Mutations in an antibody Fv modeled against a Burkholderiales acyl carrier protein

The starting design is an antibody Fv whose heavy chain rests mainly on helices of the target, an acyl carrier protein from Burkholderiales, while its light chain meets a neighboring loop. All structures and binding outcomes here are computed from modeled complexes, not measured. Numbering is sequential along each chain.

Target sequence: MTTTTLAGIRQAVIDSVQAIAPEADFAALDPRRPFREELDLDSFDFLNVLIELHARLGVEIPEADYARVGTLEALLAYLAARLDARSGP

Starting design: VH: EVQLVESGGGVVQPGGSLRLSCVASGFTSSDDGINWVRQAPGKGLEWVAFVWLGGNQKYYAESVRGRFTISRDDSKNTVFLQMDSLRPEDTAIYYCAKQGTYVKPNSVVYVMDHWGQGTLVTVSS VL: QSALTQPASVSGSPGQSITISCTGTSSDVRDLDHASWYRQHPGEAPKAIIFDVSKRPSGISNRFSGSKFGNTASLTISGLQAEDEADYYCAADGPGYATLFGGGTKVTVL

In silico complex, binder last:
């Protein structure tokens, strides 16, 4: 599975969260606030979301990096760097 | 060169409706977004609404939530602002502005890097 | 009611440097780590002159520089010229994908 744009990575994150928590509301999400609070995910849900992301994007996020991916903004930046996926301008 | 052209402004009575259009030409990216920003006569800038070009997420200022709807037609490279239940305080020049996206190691940075010339909306009796 | 406070006006003589401050005054301002600045000449649309605190878009003179300390961002215009006479707005990230603008500063070149 290859996603090369930030929009594509954002969609993969949305899909991964909705696989775990189908009612998650991304329309009201603040990308700079804690992801789990914004989407009402417990720590178990968070881990399962990361597993879904690994399945969809081929990126494994090690436990040492969990503190660095706590917001949607940080997660997108992290995944973009890991995928080298900044296509377009 | 990216260019943005707003249209659809005019004079309406309180309670009326208008639909603004923002037509984009030149290169845009699915990673970008379109803002509506307004400026009342003699006043400063006020953000109104935002939509991603590569997704379905939409955001509104509290002052317009429930009255304004942002949408887009990708086949025409056009973003719309449907304005309902208009009030005198909605009188302003309405700009569309393209939000460029830049990725850093730990964050994503946005800037309104291209602006149209605006369209005037006047709400008065 | 701006979430960001700017002075109403700043003036300087040609060749001088001036600084415009922008201070967060509301809990809706997350921080100024991505502060941006927009210049608006009379009758024209705004134009980005600084983003991400200190970066200049292509085509913007190096006479414009940006910085921040704490909850205050600053725009400095060095070598002030008549064409710098305009309104200047700071901006910061607000809740969601909102952009919060300051009230604007009118720069006058004497």
């Amino acid at each position: 599975m290859t996603t090369t744009t930030l929009a594509g990575i954002r969609q993969a994150v949305i899909d991964s969260v909705q696989a775990i928590a189908p009612e998650a509301d991304f329309a009201a999400l603040d990308p700079r606030r804690p992801f789990r609070e914004e989407l009402d995910l417990d720590s178990f849900d968070f881990l399962n979301v990361l597993i879904e992301l690994h399945a969809r994007l081929g990126v494994e996020i090690p436990e040492a990096d969990y503190a660095r991916v706590g917001t949607l903004e940080a997660l997108l930046a992290y995944l973009a760097a890991r995928l080298d996926a900044r296509s377009g301008p | 060169e990216v260019q943005l052209v707003e249209s659809g402004g005019g004079v309406v009575q309180p309670g009326g409706s208008l639909r603004l259009s923002c037509v984009a030409s030149g290169f845009t990216s699915s990673d970008d977004g379109i803002n509506w920003v307004r400026q009342a006569p003699g006043k400063g800038l006020e953000w109104v609404a935002f939509v991603w070009l590569g997704g379905n997420q939409k955001y509104y200022a509290e002052s317009v939530r429930g009255r304004f709807t942002i949408s887009r037609d990708d086949s025409k490279n056009t973003v719309f602002l449907q304005m309902d239940s208009l009030r005198p305080e909605d009188t302003a020049i309405y700009y569309c502005a393209k939000q460029g996206t830049y990725v850093k190691p730990n964050s994503v940075v946005y800037v309104m890097d291209h602006w149209g010339q605006g369209t005037l909306v006047t709400v008065s009796s | 009611q701006s979430a960001l406070t700017q002075p109403a006006s700043v003036s300087g003589s040609p060749g001088q440097s001036i600084t415009i401050s922008c201070t967060g005054t509301s809990s809706d301002v997350r921080d100024l780590d991505h502060a941006s600045w927009y210049r608006q000449h009379p009758g024209e649309a705004p134009k980005a002159i600084i983003f991400d605190v200190s970066k200049r878009p292509s085509g913007i003179s190096n006479r414009f520089s940006g910085s921040k300390f704490g909850n205050t961002a600053s725009l400095t215009i060095s070598g002030l010229q008549a064409e710098d006479e305009a309104d200047y707005y700071c901006a910061a990230d607000g809740p969601g994908y909102a952009t919060l603008f300051g009230g604007g500063t009118k720069v006058t070149v004497l």

Heavy-chain D31 hydrogen-bonds to the backbone of target L6 and A7, and heavy-chain W52, Q57 and Y59 lie against target R10, I14 and A27, respectively. Heavy-chain CDR-H3 covers target L6, E73 and A77. Light-chain R30 and D93 form salt bridges with target D30 and R32, and light-chain Y97 touches target P31. Each variant is built on and compared with the template, the best design up to that point.

Against the target, the heavy-chain N106D variant is predicted to perform on par with the template, which stays unchanged. This CDR-H3 residue grazes target A74 and A77 as asparagine, and R68 and A77 as aspartate, probably too lightly for the added charge to matter.

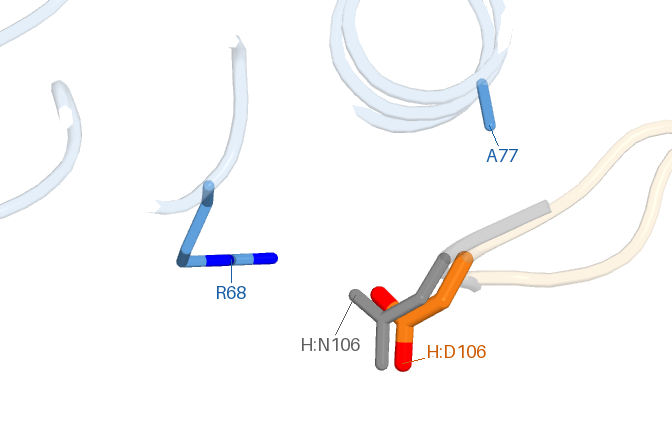
Heavy-chain N106D near target R68 and A77, with the old side chain gray, the new one orange and target residues blue. Each close-up shows one of several predicted models, with close polar atoms joined by dashes; the text follows the consensus of the predictions, so the two can differ.

If heavy-chain N106D and light-chain D93L are introduced together, binding is predicted to improve. Since N106D alone is neutral, the gain points to D93L in CDR-L3. Leucine gives up the salt bridge to target R32 but lies against both P31 and R32, suggesting that nonpolar contact suits this loop better than charge pairing. Heavy-chain Y110 also gains a hydrogen bond to target E73. Both mutations enter the template.

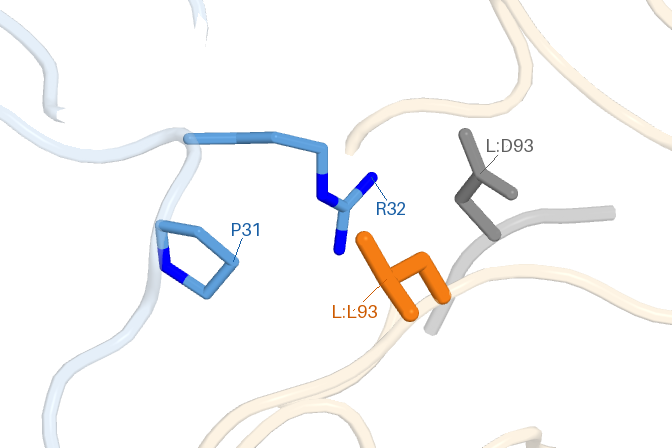
Light-chain D93L with target P31 and R32.

The combination of heavy-chain Y110N and light-chain D31N sharply reduces predicted affinity. Y110 hydrogen-bonds to target R10 and E73, which the shorter asparagine no longer reaches, and light-chain position 31 loses its faint contact with target R32. The lost tyrosine contacts are the likelier cause, though neither mutation is tested alone.

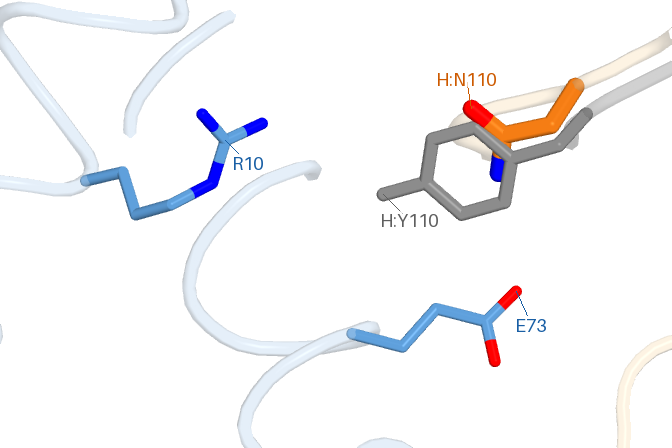
Heavy-chain Y110N with target R10 and E73.

The variant carrying heavy-chain V103I and light-chain P95Y is predicted to perform worse than the template. Isoleucine extends the valine's contact with target L6 to A77 and A80, while tyrosine, like proline, sits against target D30. These contacts do not explain the decline.

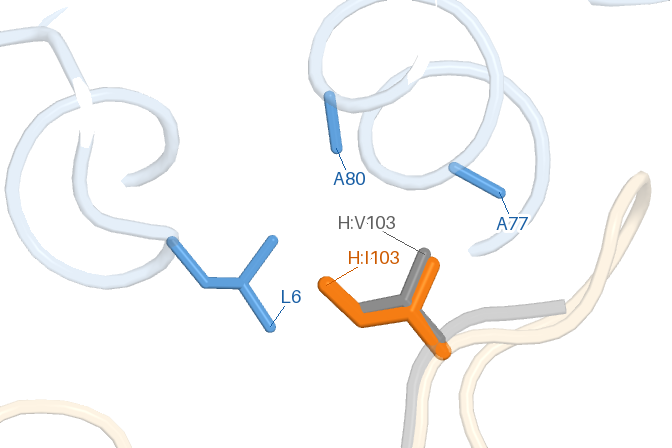
Heavy-chain V103I with target L6, A77 and A80.

With light-chain P95A, binding is expected to improve. Alanine keeps the contact with target D30, and light-chain D28 gains a salt bridge to target R33. Replacing the rigid proline with a small residue may let CDR-L3 settle more comfortably against the target loop. The mutation is carried forward.

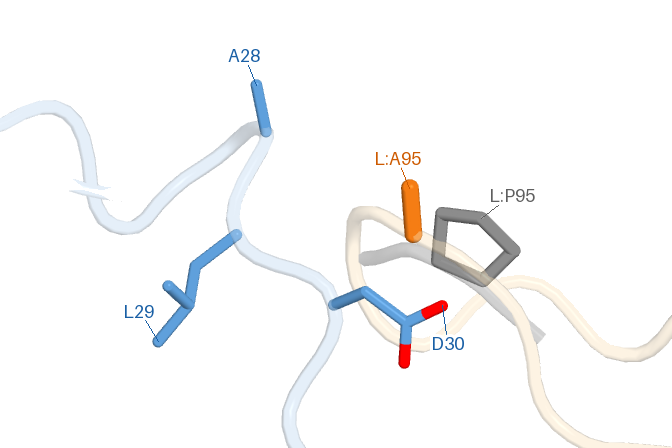
Light-chain P95A with target A28, L29 and D30.

The heavy-chain Y110F mutation lowers predicted affinity. Without the hydroxyl, the hydrogen bonds to target R10 and E73 disappear and the ring only brushes E73. In this template, those charged side chains appear to benefit from a polar partner.

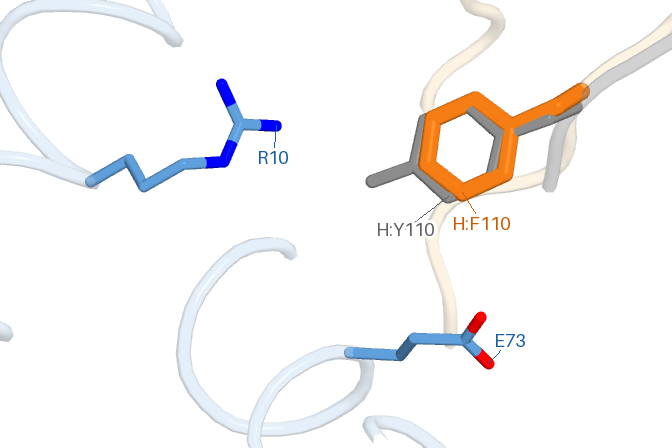
Heavy-chain Y110F with target R10 and E73.

A variant combining heavy-chain W52F and V108I with light-chain Y97F is predicted to perform far worse than the template. F52 still meets target R10, and I108 gains a backbone hydrogen bond to E73 but loses A77. F97 keeps target P31 but cannot hydrogen-bond to E73, and heavy-chain Y110 loses its bonds to R10 and E73. Disruption of this polar network is plausible as a cause, but the mutations cannot be separated.

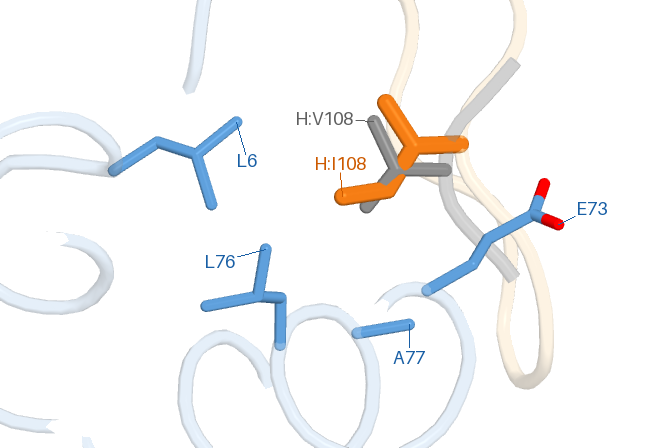
Heavy-chain V108I with target L6, E73, L76 and A77.

If heavy-chain D31N is introduced with light-chain D28W and G94L, predicted binding weakens greatly. The variant has no reliable modeled placement, so its contacts are unknown. In the template, D31 accepts backbone hydrogen bonds from target L6 and A7, D28 pairs with target R33, and G94 skims target D30 through R32. Lost charge or added bulk could be responsible.

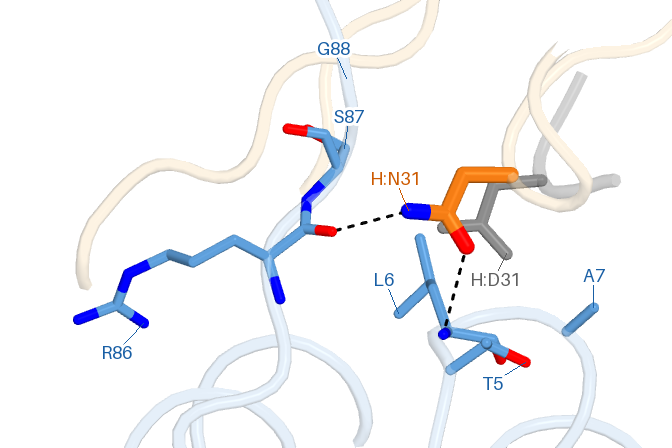
Heavy-chain D31N with target T5, L6, A7, R86, S87 and G88.

Together, heavy-chain S107R and Y110F cause a large drop in predicted affinity. Arginine rests against target E73, which serine only grazes, but F110 has no stable contact and light-chain Y97 loses its hydrogen bond to E73. A new bond from light-chain H34 to that glutamate evidently does not compensate.

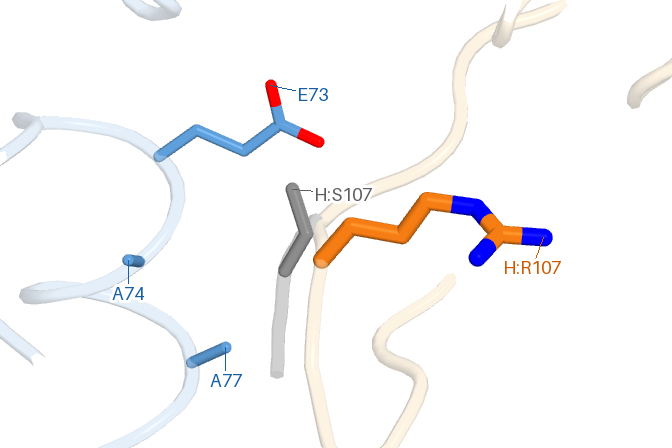
Heavy-chain S107R with target E73, A74 and A77.

The variant with heavy-chain Y59V and V108L and light-chain L93A is expected to perform far worse than the template. V59 falls short of target A27, L108 keeps L6, E73 and L76 but loses A77, and A93 gives up P31 and a backbone hydrogen bond to R32. Contact thins at separate sites, so no single mutation can be blamed.

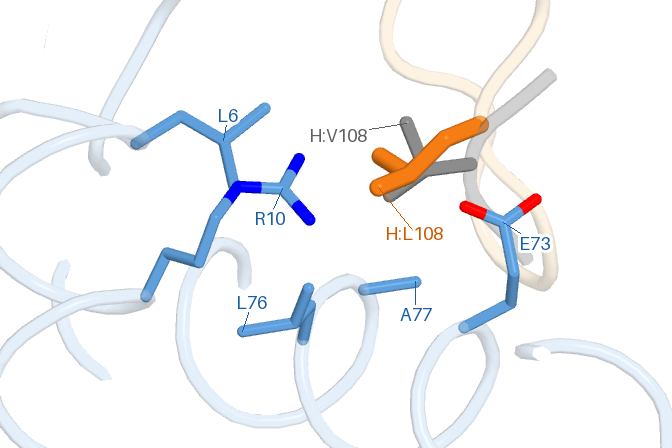
Heavy-chain V108L with target L6, R10, E73, L76 and A77.

If heavy-chain S107R and Y110F are introduced with light-chain H34Y, binding is predicted to improve. In CDR-L1, Y34 lies against target R32, where the template's histidine has no lasting contact. R107 meets target E73 and A74, and F110 stays against E73. Light-chain Y97 now hydrogen-bonds to target R10 as well as E73, perhaps taking over the role of the lost hydroxyl. Because the heavy-chain pair fares poorly by itself, H34Y makes the difference in this background. All three mutations join the template.

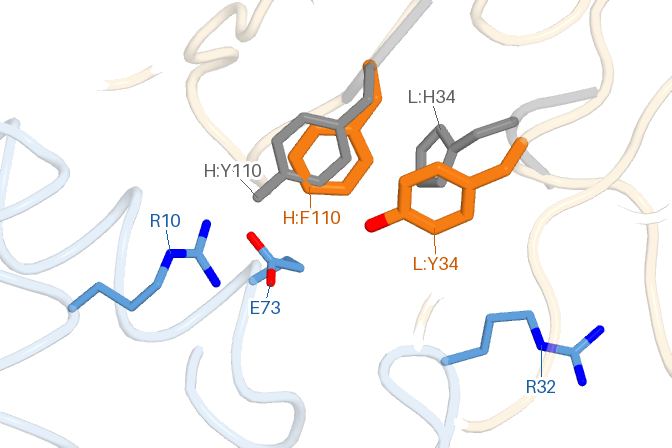
Heavy-chain Y110F and light-chain H34Y with target R10, R32 and E73.

The heavy-chain V108I mutation alone greatly reduces predicted affinity. Isoleucine touches the same target residues, L6, E73, L76 and A77, but the main-chain hydrogen bond to E73 is lost. Heavy-chain V103 and R107 also lose contacts, and light-chain Y97 releases target R10. The site seems too snug for an extra methylene group.

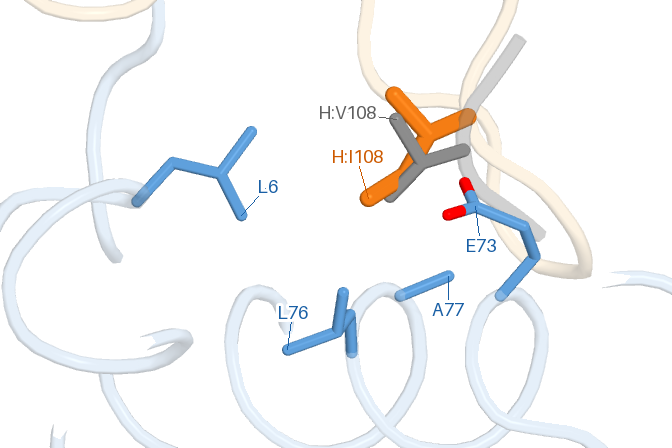
Heavy-chain V108I with target L6, E73, L76 and A77.

Against the target, the light-chain Y97R variant is predicted to perform far worse than the template, and it cannot be placed with confidence. Tyrosine links target R10 and E73 while resting on P31. Arginine would remove the ring and bring positive charge near R10, which may account for the loss.

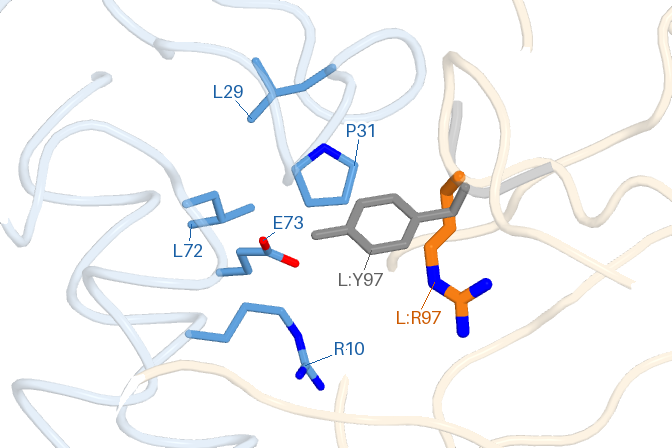
Light-chain Y97R with target R10, L29, P31, L72 and E73.

With heavy-chain Y59H and light-chain R30N, binding is expected to weaken substantially, and the modeled orientation becomes uncertain. Y59 in CDR-H2 normally covers target A27, while R30 sits near the like-charged target R33. Any relief of that repulsion is apparently outweighed, but the cause is unresolved.

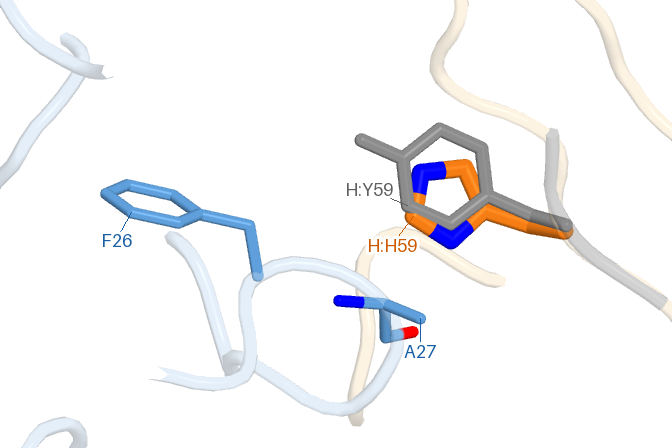
Heavy-chain Y59H with target F26 and A27, with the variant superimposed on the template's pose.

Pairing heavy-chain R107W with light-chain G94Y sharply lowers predicted affinity and yields no dependable complex. Tryptophan removes the positive charge beside target E73, and tyrosine adds bulk where glycine lies close to target D30 through R32. Both variants that enlarge G94 fare badly, hinting at limited room, though both carry other mutations.

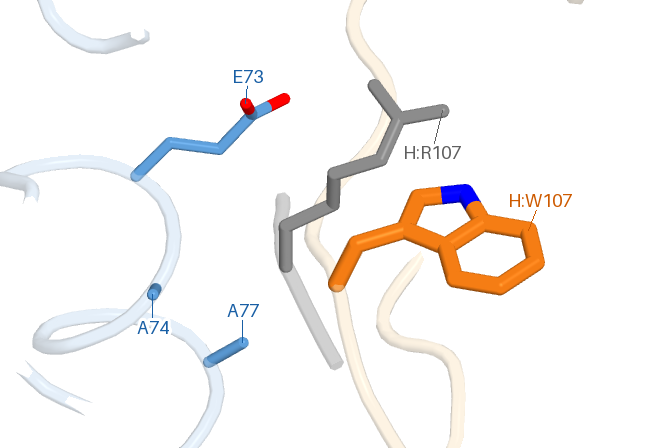
Heavy-chain R107W with target E73, A74 and A77.

The variant with heavy-chain V103A and light-chain L93N is predicted to perform far worse than the template. Alanine keeps target L6 but loses A77, and asparagine touches R32 but loses P31. The Fv shifts, drawing heavy-chain V108 away from target L6 and L76. Reduced nonpolar contact at either mutated site could underlie the movement.

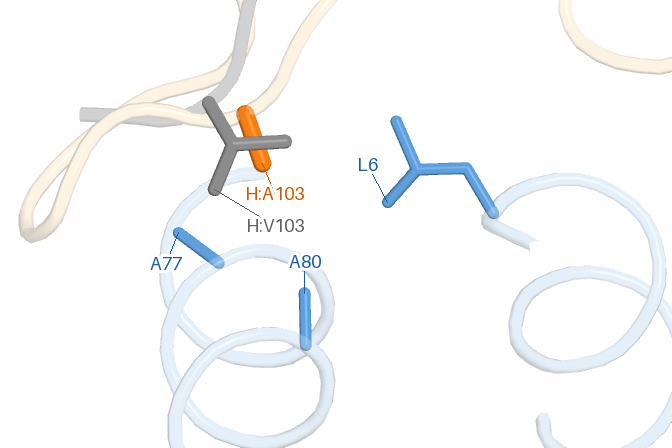
Heavy-chain V103A with target L6, A77 and A80.

If heavy-chain S30D and F110L are introduced with light-chain R30K, predicted binding weakens greatly. Heavy-chain D30 and light-chain K30 make only glancing contacts, the first with target A7 and R10 and the second with R33. L110 loses the ring's contact with target E73, as does heavy-chain R107, and the main-chain bond from heavy-chain V108 disappears. Loosening around E73 is a likely explanation, though no mutation is isolated.

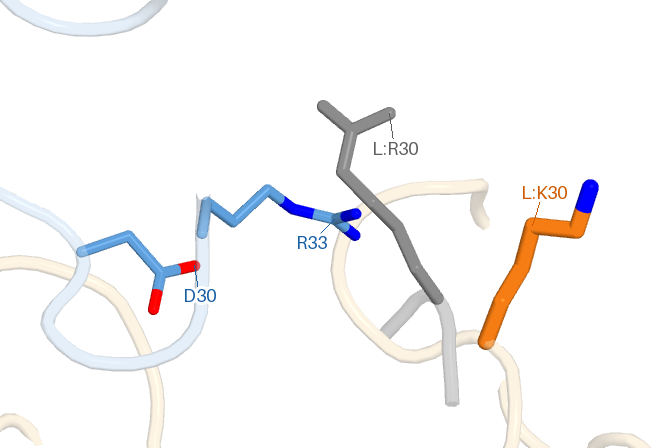
Light-chain R30K with target D30 and R33.

The best design overall carries heavy-chain N106D, S107R and Y110F and light-chain H34Y, D93L and P95A. It is predicted to bind far better than the starting design, with a confidently modeled interface.

Final design: VH: EVQLVESGGGVVQPGGSLRLSCVASGFTSSDDGINWVRQAPGKGLEWVAFVWLGGNQKYYAESVRGRFTISRDDSKNTVFLQMDSLRPEDTAIYYCAKQGTYVKPDRVVFVMDHWGQGTLVTVSS VL: QSALTQPASVSGSPGQSITISCTGTSSDVRDLDYASWYRQHPGEAPKAIIFDVSKRPSGISNRFSGSKFGNTASLTISGLQAEDEADYYCAALGAGYATLFGGGTKVTVL

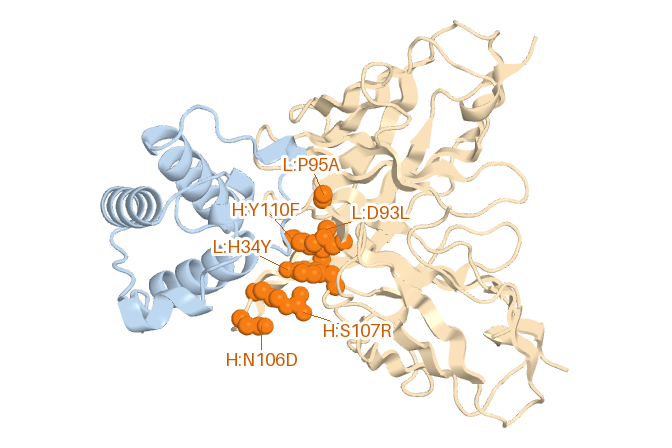
The final complex, with the target pale blue, the binder pale orange and side chains that differ from the start as orange spheres.

The predictions favor a compact hydrophobic fit against target L6, L76 and A77, with valine at heavy-chain 108 and probably at 103. Around target R10 and E73, they favor a hydrogen-bonding tyrosine at light-chain 97 and an aromatic ring at heavy-chain 110. Phenylalanine there succeeds only alongside heavy-chain R107 and light-chain Y34. Along target D30 through R32, they favor leucine at light-chain 93, alanine at 95 and tyrosine at 34. Heavy-chain D31, W52 and Y59 hold contacts worth preserving, although they are mutated only in combinations. The predictions argue against enlarging heavy-chain V108, placing arginine at light-chain 97, removing hydrogen bonds to target R10 and E73 without compensation and, less certainly, adding bulk at light-chain G94.